The target is the cell shape determination protein CcmA from the Patescibacteria group.

Target sequence: MAMIINIWPLNEVGMLFKSERQKNIEGVDTIIGPTVSVEGNFKGDGNIIVEGEVKGNLKTKGYLKATESSNIIANITAGSAEIAGQLIGNAKIKENLDIKESALIQGDIETGMITVAYGAVINGNLKMKGGAVEKASEVIGEAGEEKK

Starting binder sequence: GYRELIIPENTLRSLSPEEVEEARRIARRLMREPPGPNSVIALRRDENGNVVAAYSDGISPEDARAFAIALLYGLRQ

Computed backbone of the complex, before any changes:
Amino acid sequence: MAMIINIWPLNEVGMLFKSERQKNIEGVDTIIGPTVSVEGNFKGDGNIIVEGEVKGNLKTKGYLKATESSNIIANITAGSAEIAGQLIGNAKIKENLDIKESALIQGDIETGMITVAYGAVINGNLKMKGGAVEKASEVIGEAGEEKK
Amino acid sequence: GYRELIIPENTLRSLSPEEVEEARRIARRLMREPPGPNSVIALRRDENGNVVAAYSDGISPEDARAFAIALLYGLRQ
Repeated sequence: MAMIINIWPLNEVGMLFKSERQKNIEGVDTIIGPTVSVEGNFKGDGNIIVEGEVKGNLKTKGYLKATESSNIIANITAGSAEIAGQLIGNAKIKENLDIKESALIQGDIETGMITVAYGAVINGNLKMKGGAVEKASEVIGEAGEEKK
Repeated sequence: GYRELIIPENTLRSLSPEEVEEARRIARRLMREPPGPNSVIALRRDENGNVVAAYSDGISPEDARAFAIALLYGLRQ
């Protein structure tokens, strides 16, 4: 049995069907709307969408999406993240960080992988976590023919 | 499409301040005048600890390398 909020007639318009998958409990857990300003320590396990203002600390094990309208003055920790708005603070991302062209980031970033769309403004240091390689094996003098 | 280049960790550690500053200059130009719509660069480390940059076809290998260096050393606008 699916645990679904069945007050939505979307099922009758042909969308509710995939209710469990479409409403995926791993989907959006929290939305901070564009006119909302909150301050404090926010911690969760699910996916978070920020469209408004957050001050303090924001931590999730899941996915963090900061839209173009977001203004985050906080340290963020997430499993993976997409940032299209403003971030003033440090970001610690476990796996993937996607920085969109409208993003303005002031602070240090630690992540496994980063994608930067040209147009983004990043002012701070980037630290990328290594894969399975320990630092003791990082002494490599590979001189590939990279110019070709 | 995308292309890839590899920057060995040892190479990154041995860059002179002048090389880093030149990379920053190139990166700022690229950010000010993007090479094309939806141009991106993605950075990751491979299993040997080297930085692998994957970048859009509209970006030259030299520019992609400079941008990666600038990002890793701290980009100022």

All structures and binding effects here are computed, and only experiments could confirm them.

What do the substitutions M to Q at position 31 and I to L at position 41 do to predicted binding? They strengthen it greatly, and this design becomes the parent. In the binder's second helix, M31 rests against target V121, whereas Q31 only grazes the stretch from Y118 to V121. In the binder's second strand, L41 keeps the backbone hydrogen bond to target V116 and the contact with Y118. The binder also resettles, bringing its V40 against target T115 and V116. A closer fit between the strands may explain the gain, but neither substitution can be credited alone.

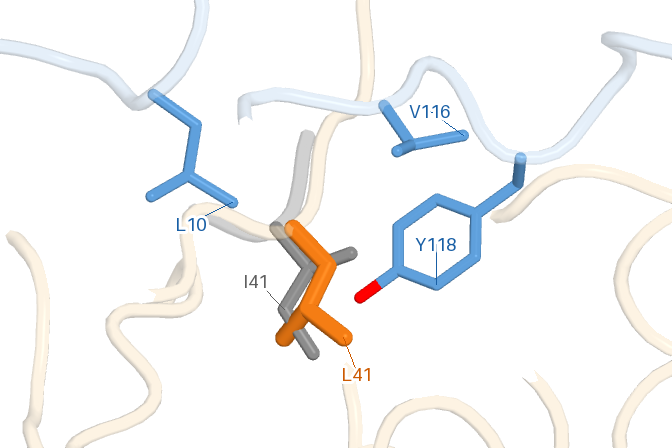
I to L at binder position 41 near target V116 and Y118, with the old binder overlaid on the new pose, the old side chain gray, the new one orange and target residues blue. Throughout, dashed lines are the polar contacts of just the one model drawn; the description keeps to bonds found in a majority of the models.

Does I to V at position 59 strengthen predicted binding to the target? Yes, it does, and the design is the new parent. This binder loop residue lies against target Y118 both before and after. Valine is also branched and nonpolar but one carbon smaller, and since the binder moves on the target, the trimmed side chain may let the ring settle more comfortably.

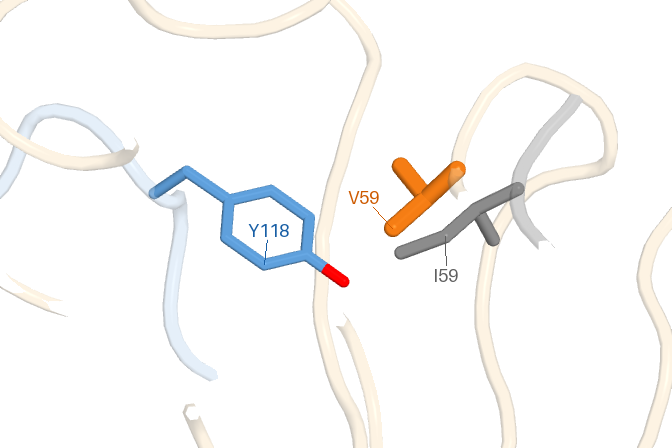
I to V at binder position 59, beside target Y118.

Should I expect L to Y at position 30 to leave binding intact, or change it? Expect a change for the worse, so the parent stays. Either side chain reaches from the binder's second helix to target Y118, but with tyrosine, binder F67 loses contact with target V116. Leucine's shape probably suits the cluster around Y118 better, letting its neighbors stay in place.

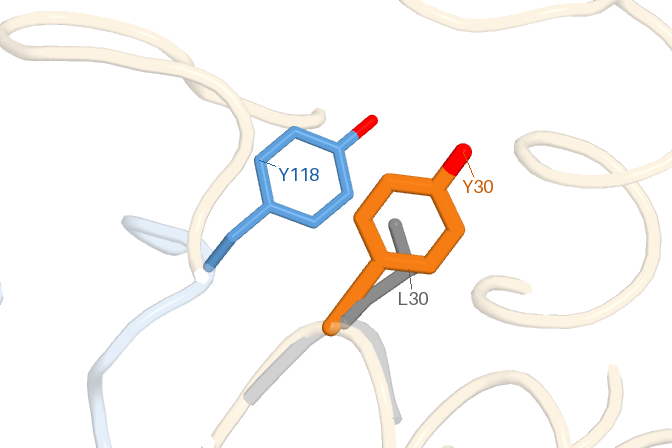
L to Y at binder position 30 beside target Y118, with the old binder overlaid on the new pose.

Would ordering Q to V at position 31 with L to I at position 71 give me a better binder than I have now? No, it is predicted to be much worse, and both are dropped. In the current parent, Q31 hydrogen-bonds to the backbone of target A120, which valine can only lean against. In the binder's third helix, I71 keeps leucine's contact with target V116 and adds L126. The binder shifts, and its V51 meets target M128 while its L72 lets go. The lost hydrogen bond is a plausible cost, though the two substitutions cannot be separated.

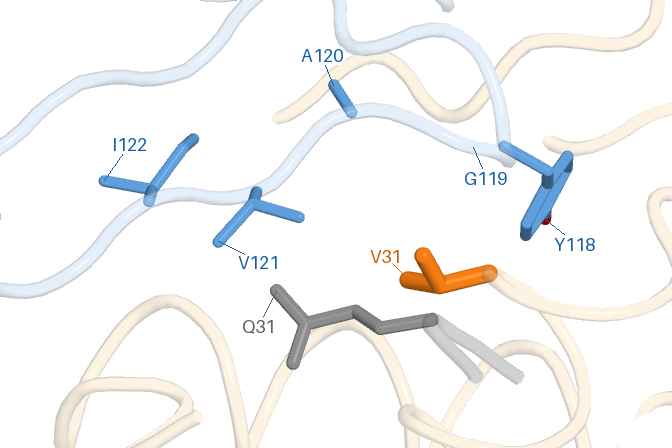
Q to V at binder position 31, near target Y118 through I122.

Is the design with L to M at position 30 and G to N at position 74 expected to bind less well than the parent? Yes, much weaker binding is predicted, and the parent is kept. M30 still meets target Y118. In the binder's final loop, G74 brushes target G124 and N125, and N74 brushes only G124. Binder F67 loses target V116, as it does with tyrosine at 30, and binder L72 loses M128. This suggests a loosening of the third helix, to which either substitution could contribute.

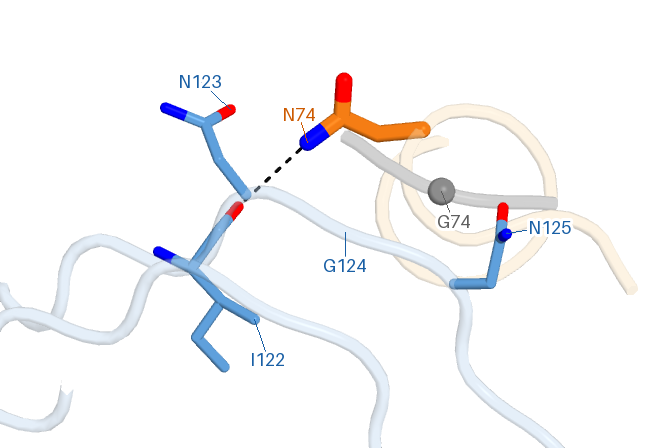
G to N at binder position 74, near target I122 through N125.

What does A to N at position 64 do to predicted binding? It weakens it sharply and is not carried forward. A64, in the binder's third helix, makes only light contact with target Y118, while asparagine presses against that residue and hydrogen-bonds to it. The added contacts do not explain the loss. Perhaps a larger, polar group is costly in the mostly nonpolar surroundings of the ring.

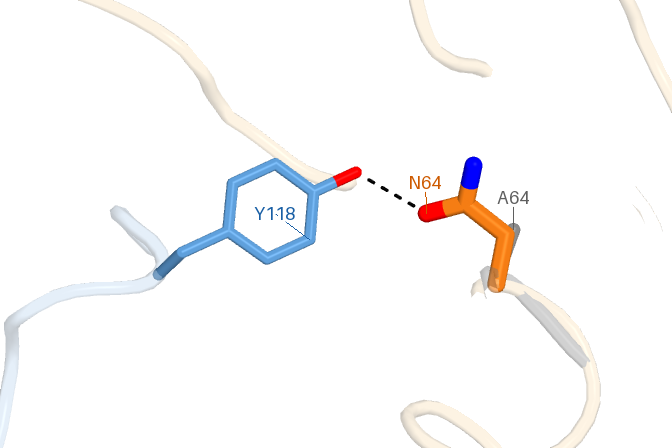
A to N at binder position 64 beside target Y118, with the old binder overlaid on the new pose.

Do Q to A at position 31 and L to F at position 43 strengthen predicted binding? No, it gets far weaker, and the parent stands. The complex can no longer be modelled reliably, so only the old contacts offer clues. Alanine cannot make Q31's side-chain hydrogen bond to target A120. L43, on the binder's second strand, pairs with the backbone of target I114 and nestles against I114 and M128, where a rigid ring may fit poorly. Either substitution could be responsible.

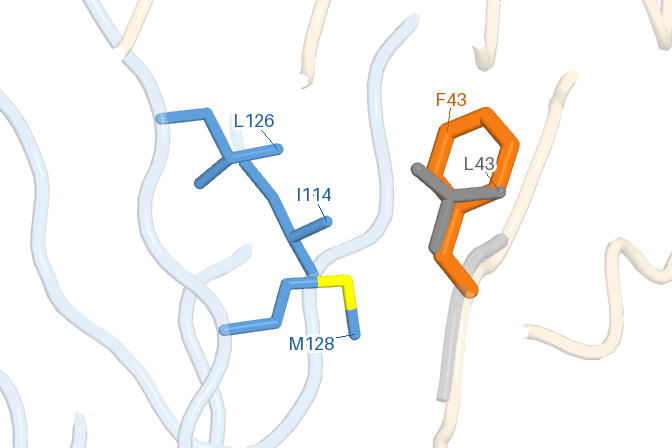
L to F at binder position 43 near target I114, L126 and M128, with the variant overlaid on the parent's pose.

Should I expect A to D at position 42 with L to E at position 71 to leave binding intact, or change it? Expect a large change for the worse, with no dependable placement of the binder, so neither is kept. In the parent, A42 lies against target T115 and L71 against target V116. Burying a carboxylate beside valine is generally costly, and aspartate tends to be a poor strand former, so both are plausible causes.

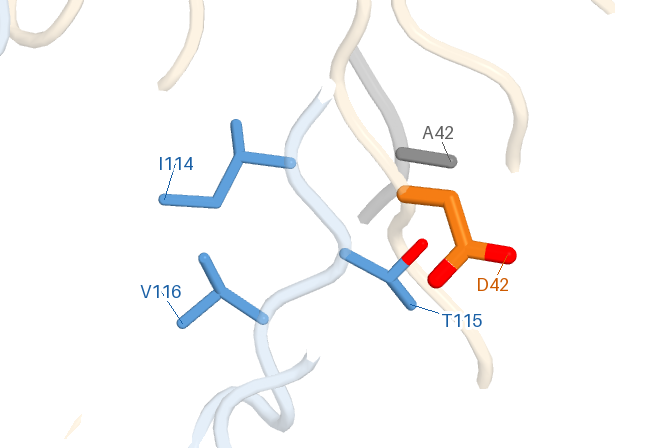
A to D at binder position 42 near target I114, T115 and V116, with the variant overlaid on the parent's pose.

Would ordering A to E at position 42 with L to I at position 43 give me a better binder? No, the prediction is a worse one, and the parent remains. E42 trades alanine's contact with target T115 for one with M113. I43 retains leucine's backbone hydrogen bond to target I114 and its contacts with I114 and M128. Losing T115 or adding a charge may hurt, although isoleucine's different branching could matter too.

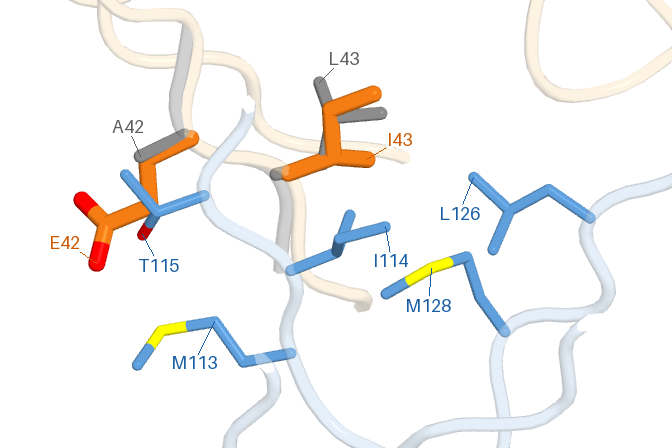
A to E at binder position 42 and L to I at position 43, near target M113, I114, T115 and M128.

Is the design with N to G at position 38 and A to T at position 42 expected to bind less well than the parent? No, better binding is predicted, and it takes over as the parent. Binder position 38 is in a loop and makes no lasting contact with the target as either residue. Where A42 simply touches target T115, T42 hydrogen-bonds to it and also reaches M113. Threonine is uncharged and well suited to strands, making it the likelier source of the gain, but G38 may help by easing the loop's geometry.

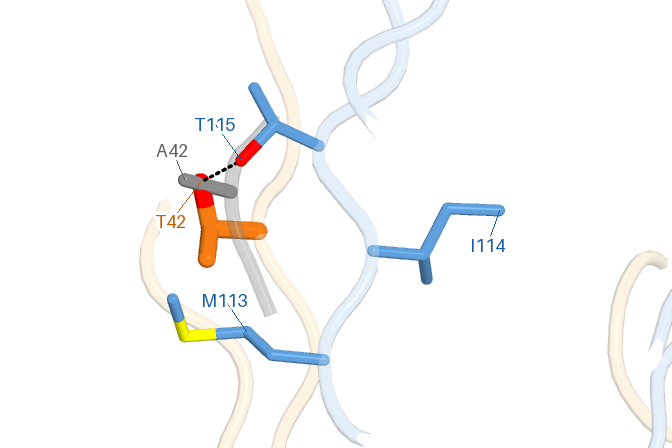
A to T at binder position 42, near target M113, I114 and T115.

What do L to R at position 41 and F to L at position 67 do to predicted binding? They weaken it severely, leaving no trustworthy model of the complex, and both are discarded. In the parent, L41 pairs with the backbone of target V116 and lies against Y118, while F67 spans both residues from the third helix. Arginine would bring charge into this nonpolar cluster and leucine would fill less of it, and their separate effects are unknown.

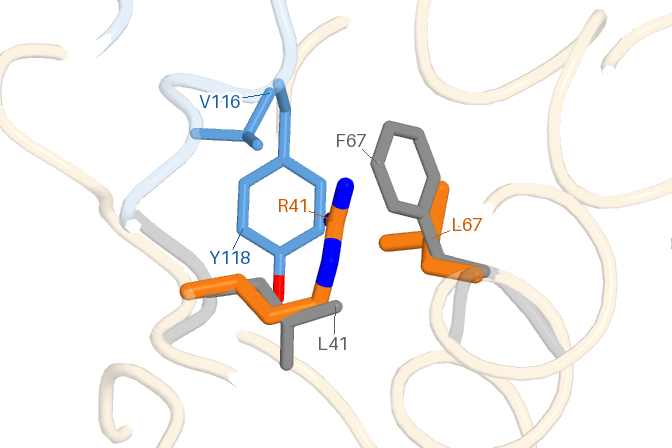
L to R at binder position 41 and F to L at position 67 near target V116 and Y118, with the variant overlaid on the parent's pose.

Does L to Y at position 75 strengthen predicted binding? No, it stays about the same, and the parent is unchanged. From the binder's final loop, L75 skims target I122, N123 and G124, and tyrosine extends this light contact to A120. Binder Q31 also gains a contact with target G119. The position seems peripheral enough to accept a ring without profiting from it.

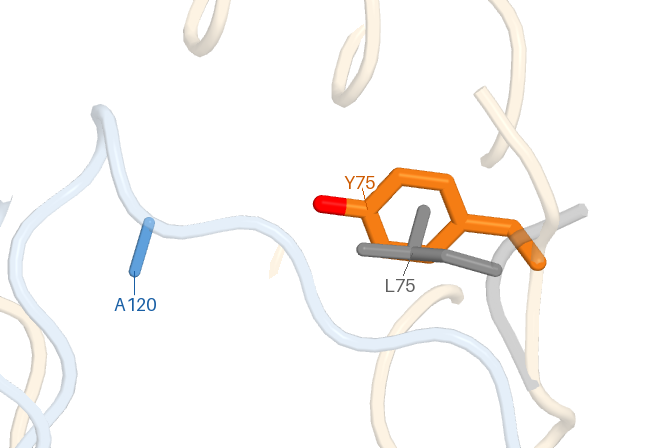
L to Y at binder position 75 near target A120, with the old binder overlaid on the new pose.

Should I expect L to R at position 43 to leave binding intact, or change it? Expect it to get much worse, so leucine stays. The binder no longer finds a convincing position on the target, and here a single substitution is responsible. L43 sits against target I114 and M128, nonpolar side chains that offer arginine no partner for its charge. That mismatch probably undermines the strand pairing as well.

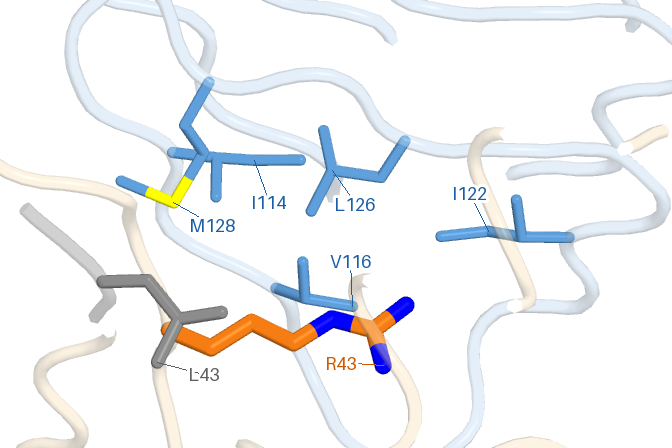
L to R at binder position 43 near target I114, L126 and M128, with the variant overlaid on the parent's pose.

Would ordering E to Q at position 47 with G to N at position 49 give me a better binder? No, the prediction is an equivalent one, and the parent is retained. Binder loop position 47 has no persistent contact with the target either way. G49, in the third strand, has none either, and N49 only grazes target G130 and G131. Binder V51 picks up target M128 without evident benefit. Both substitutions probably lie too far toward the edge to matter much.

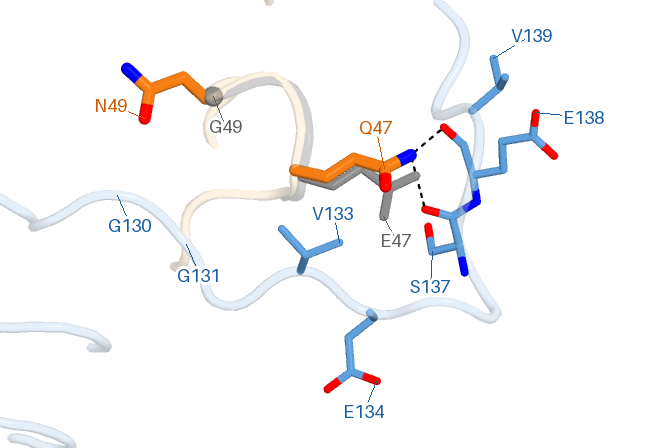
E to Q at binder position 47 and G to N at position 49 near target G130 and G131, with the old binder overlaid on the new pose.

Is the design with only G to N at position 74 expected to bind less well than the parent? Yes, weaker binding is predicted, and glycine stays. The faint contacts move from target G124 and N125 to I122, N123 and G124, and binder L75 gains target L126. These changes do not account for the loss. Glycine may let the end of the third helix lie close to the target in a way that asparagine cannot.

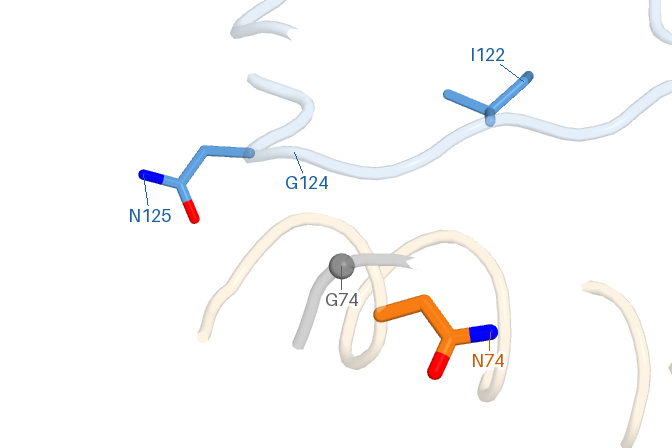
G to N at binder position 74, near target I122, G124 and N125.

What do R to N at position 44 and L to Y at position 71 do to predicted binding? They weaken it greatly, and neither is adopted. N44, in the binder's second strand, keeps arginine's contact with target M113. In the current parent, L71 touches target V116 and makes a backbone hydrogen bond with L126. Y71 keeps V116 and reaches I122, but that bond disappears, as does binder L72's contact with L126. The ring may displace the helix, though N44 could share the blame.

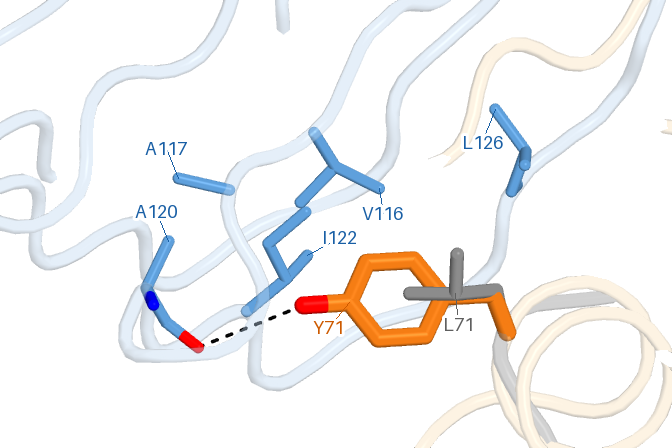
L to Y at binder position 71 near target V116, I122 and L126, with the old binder overlaid on the new pose.

The best design overall carries M to Q at position 31, N to G at 38, I to L at 41, A to T at 42 and I to V at 59. Its interface is modelled with confidence, and it is predicted to bind far better than the starting binder.

Final binder sequence: GYRELIIPENTLRSLSPEEVEEARRIARRLQREPPGPGSVLTLRRDENGNVVAAYSDGVSPEDARAFAIALLYGLRQ

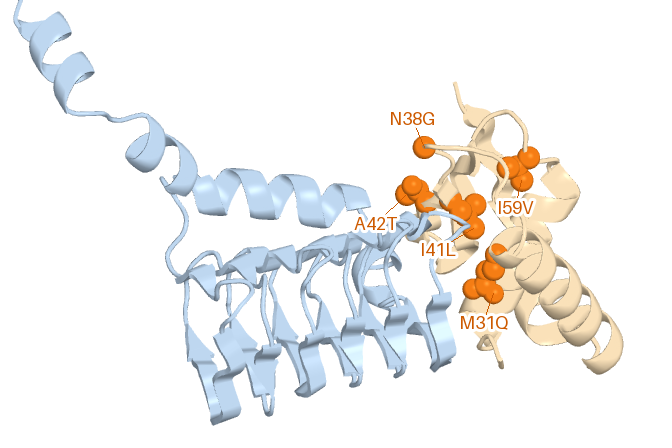
The final complex, with the target pale blue, the binder pale orange and the side chains that differ from the start as orange spheres.

The predictions favor a binder that lays a strand along target M113 to Y118, with backbone hydrogen bonds from binder S39, L41 and L43 to target Y118, V116 and I114. Binder R45 continues the interface by bonding to the backbone of target M128. Target Y118 is best surrounded by mostly nonpolar side chains of closely matched size, here L30, P35, L41, V59 and F67, with a small alanine at 64. Leucines at binder positions 43, 71 and 72 cover the nonpolar surface formed by target I114, V116, L126 and M128. The favored polar side chains are uncharged and have a specific partner, Q31 for the backbone of target A120 and T42 for target T115, although each arrives alongside another substitution.

The clearest things to avoid, each predicted to weaken binding on its own, are arginine at binder position 43, tyrosine at 30 and asparagine at 64 or 74. Paired substitutions also argue against charge at 41, 42 or 71, against replacing leucine at 43 or 71, and against removing the amide at 31. Positions 47, 49 and 75 tolerate the changes tried. Extra contacts alone do not ensure better predicted binding, and the favored designs make modest changes that preserve the strand pairing and the nonpolar packing around it.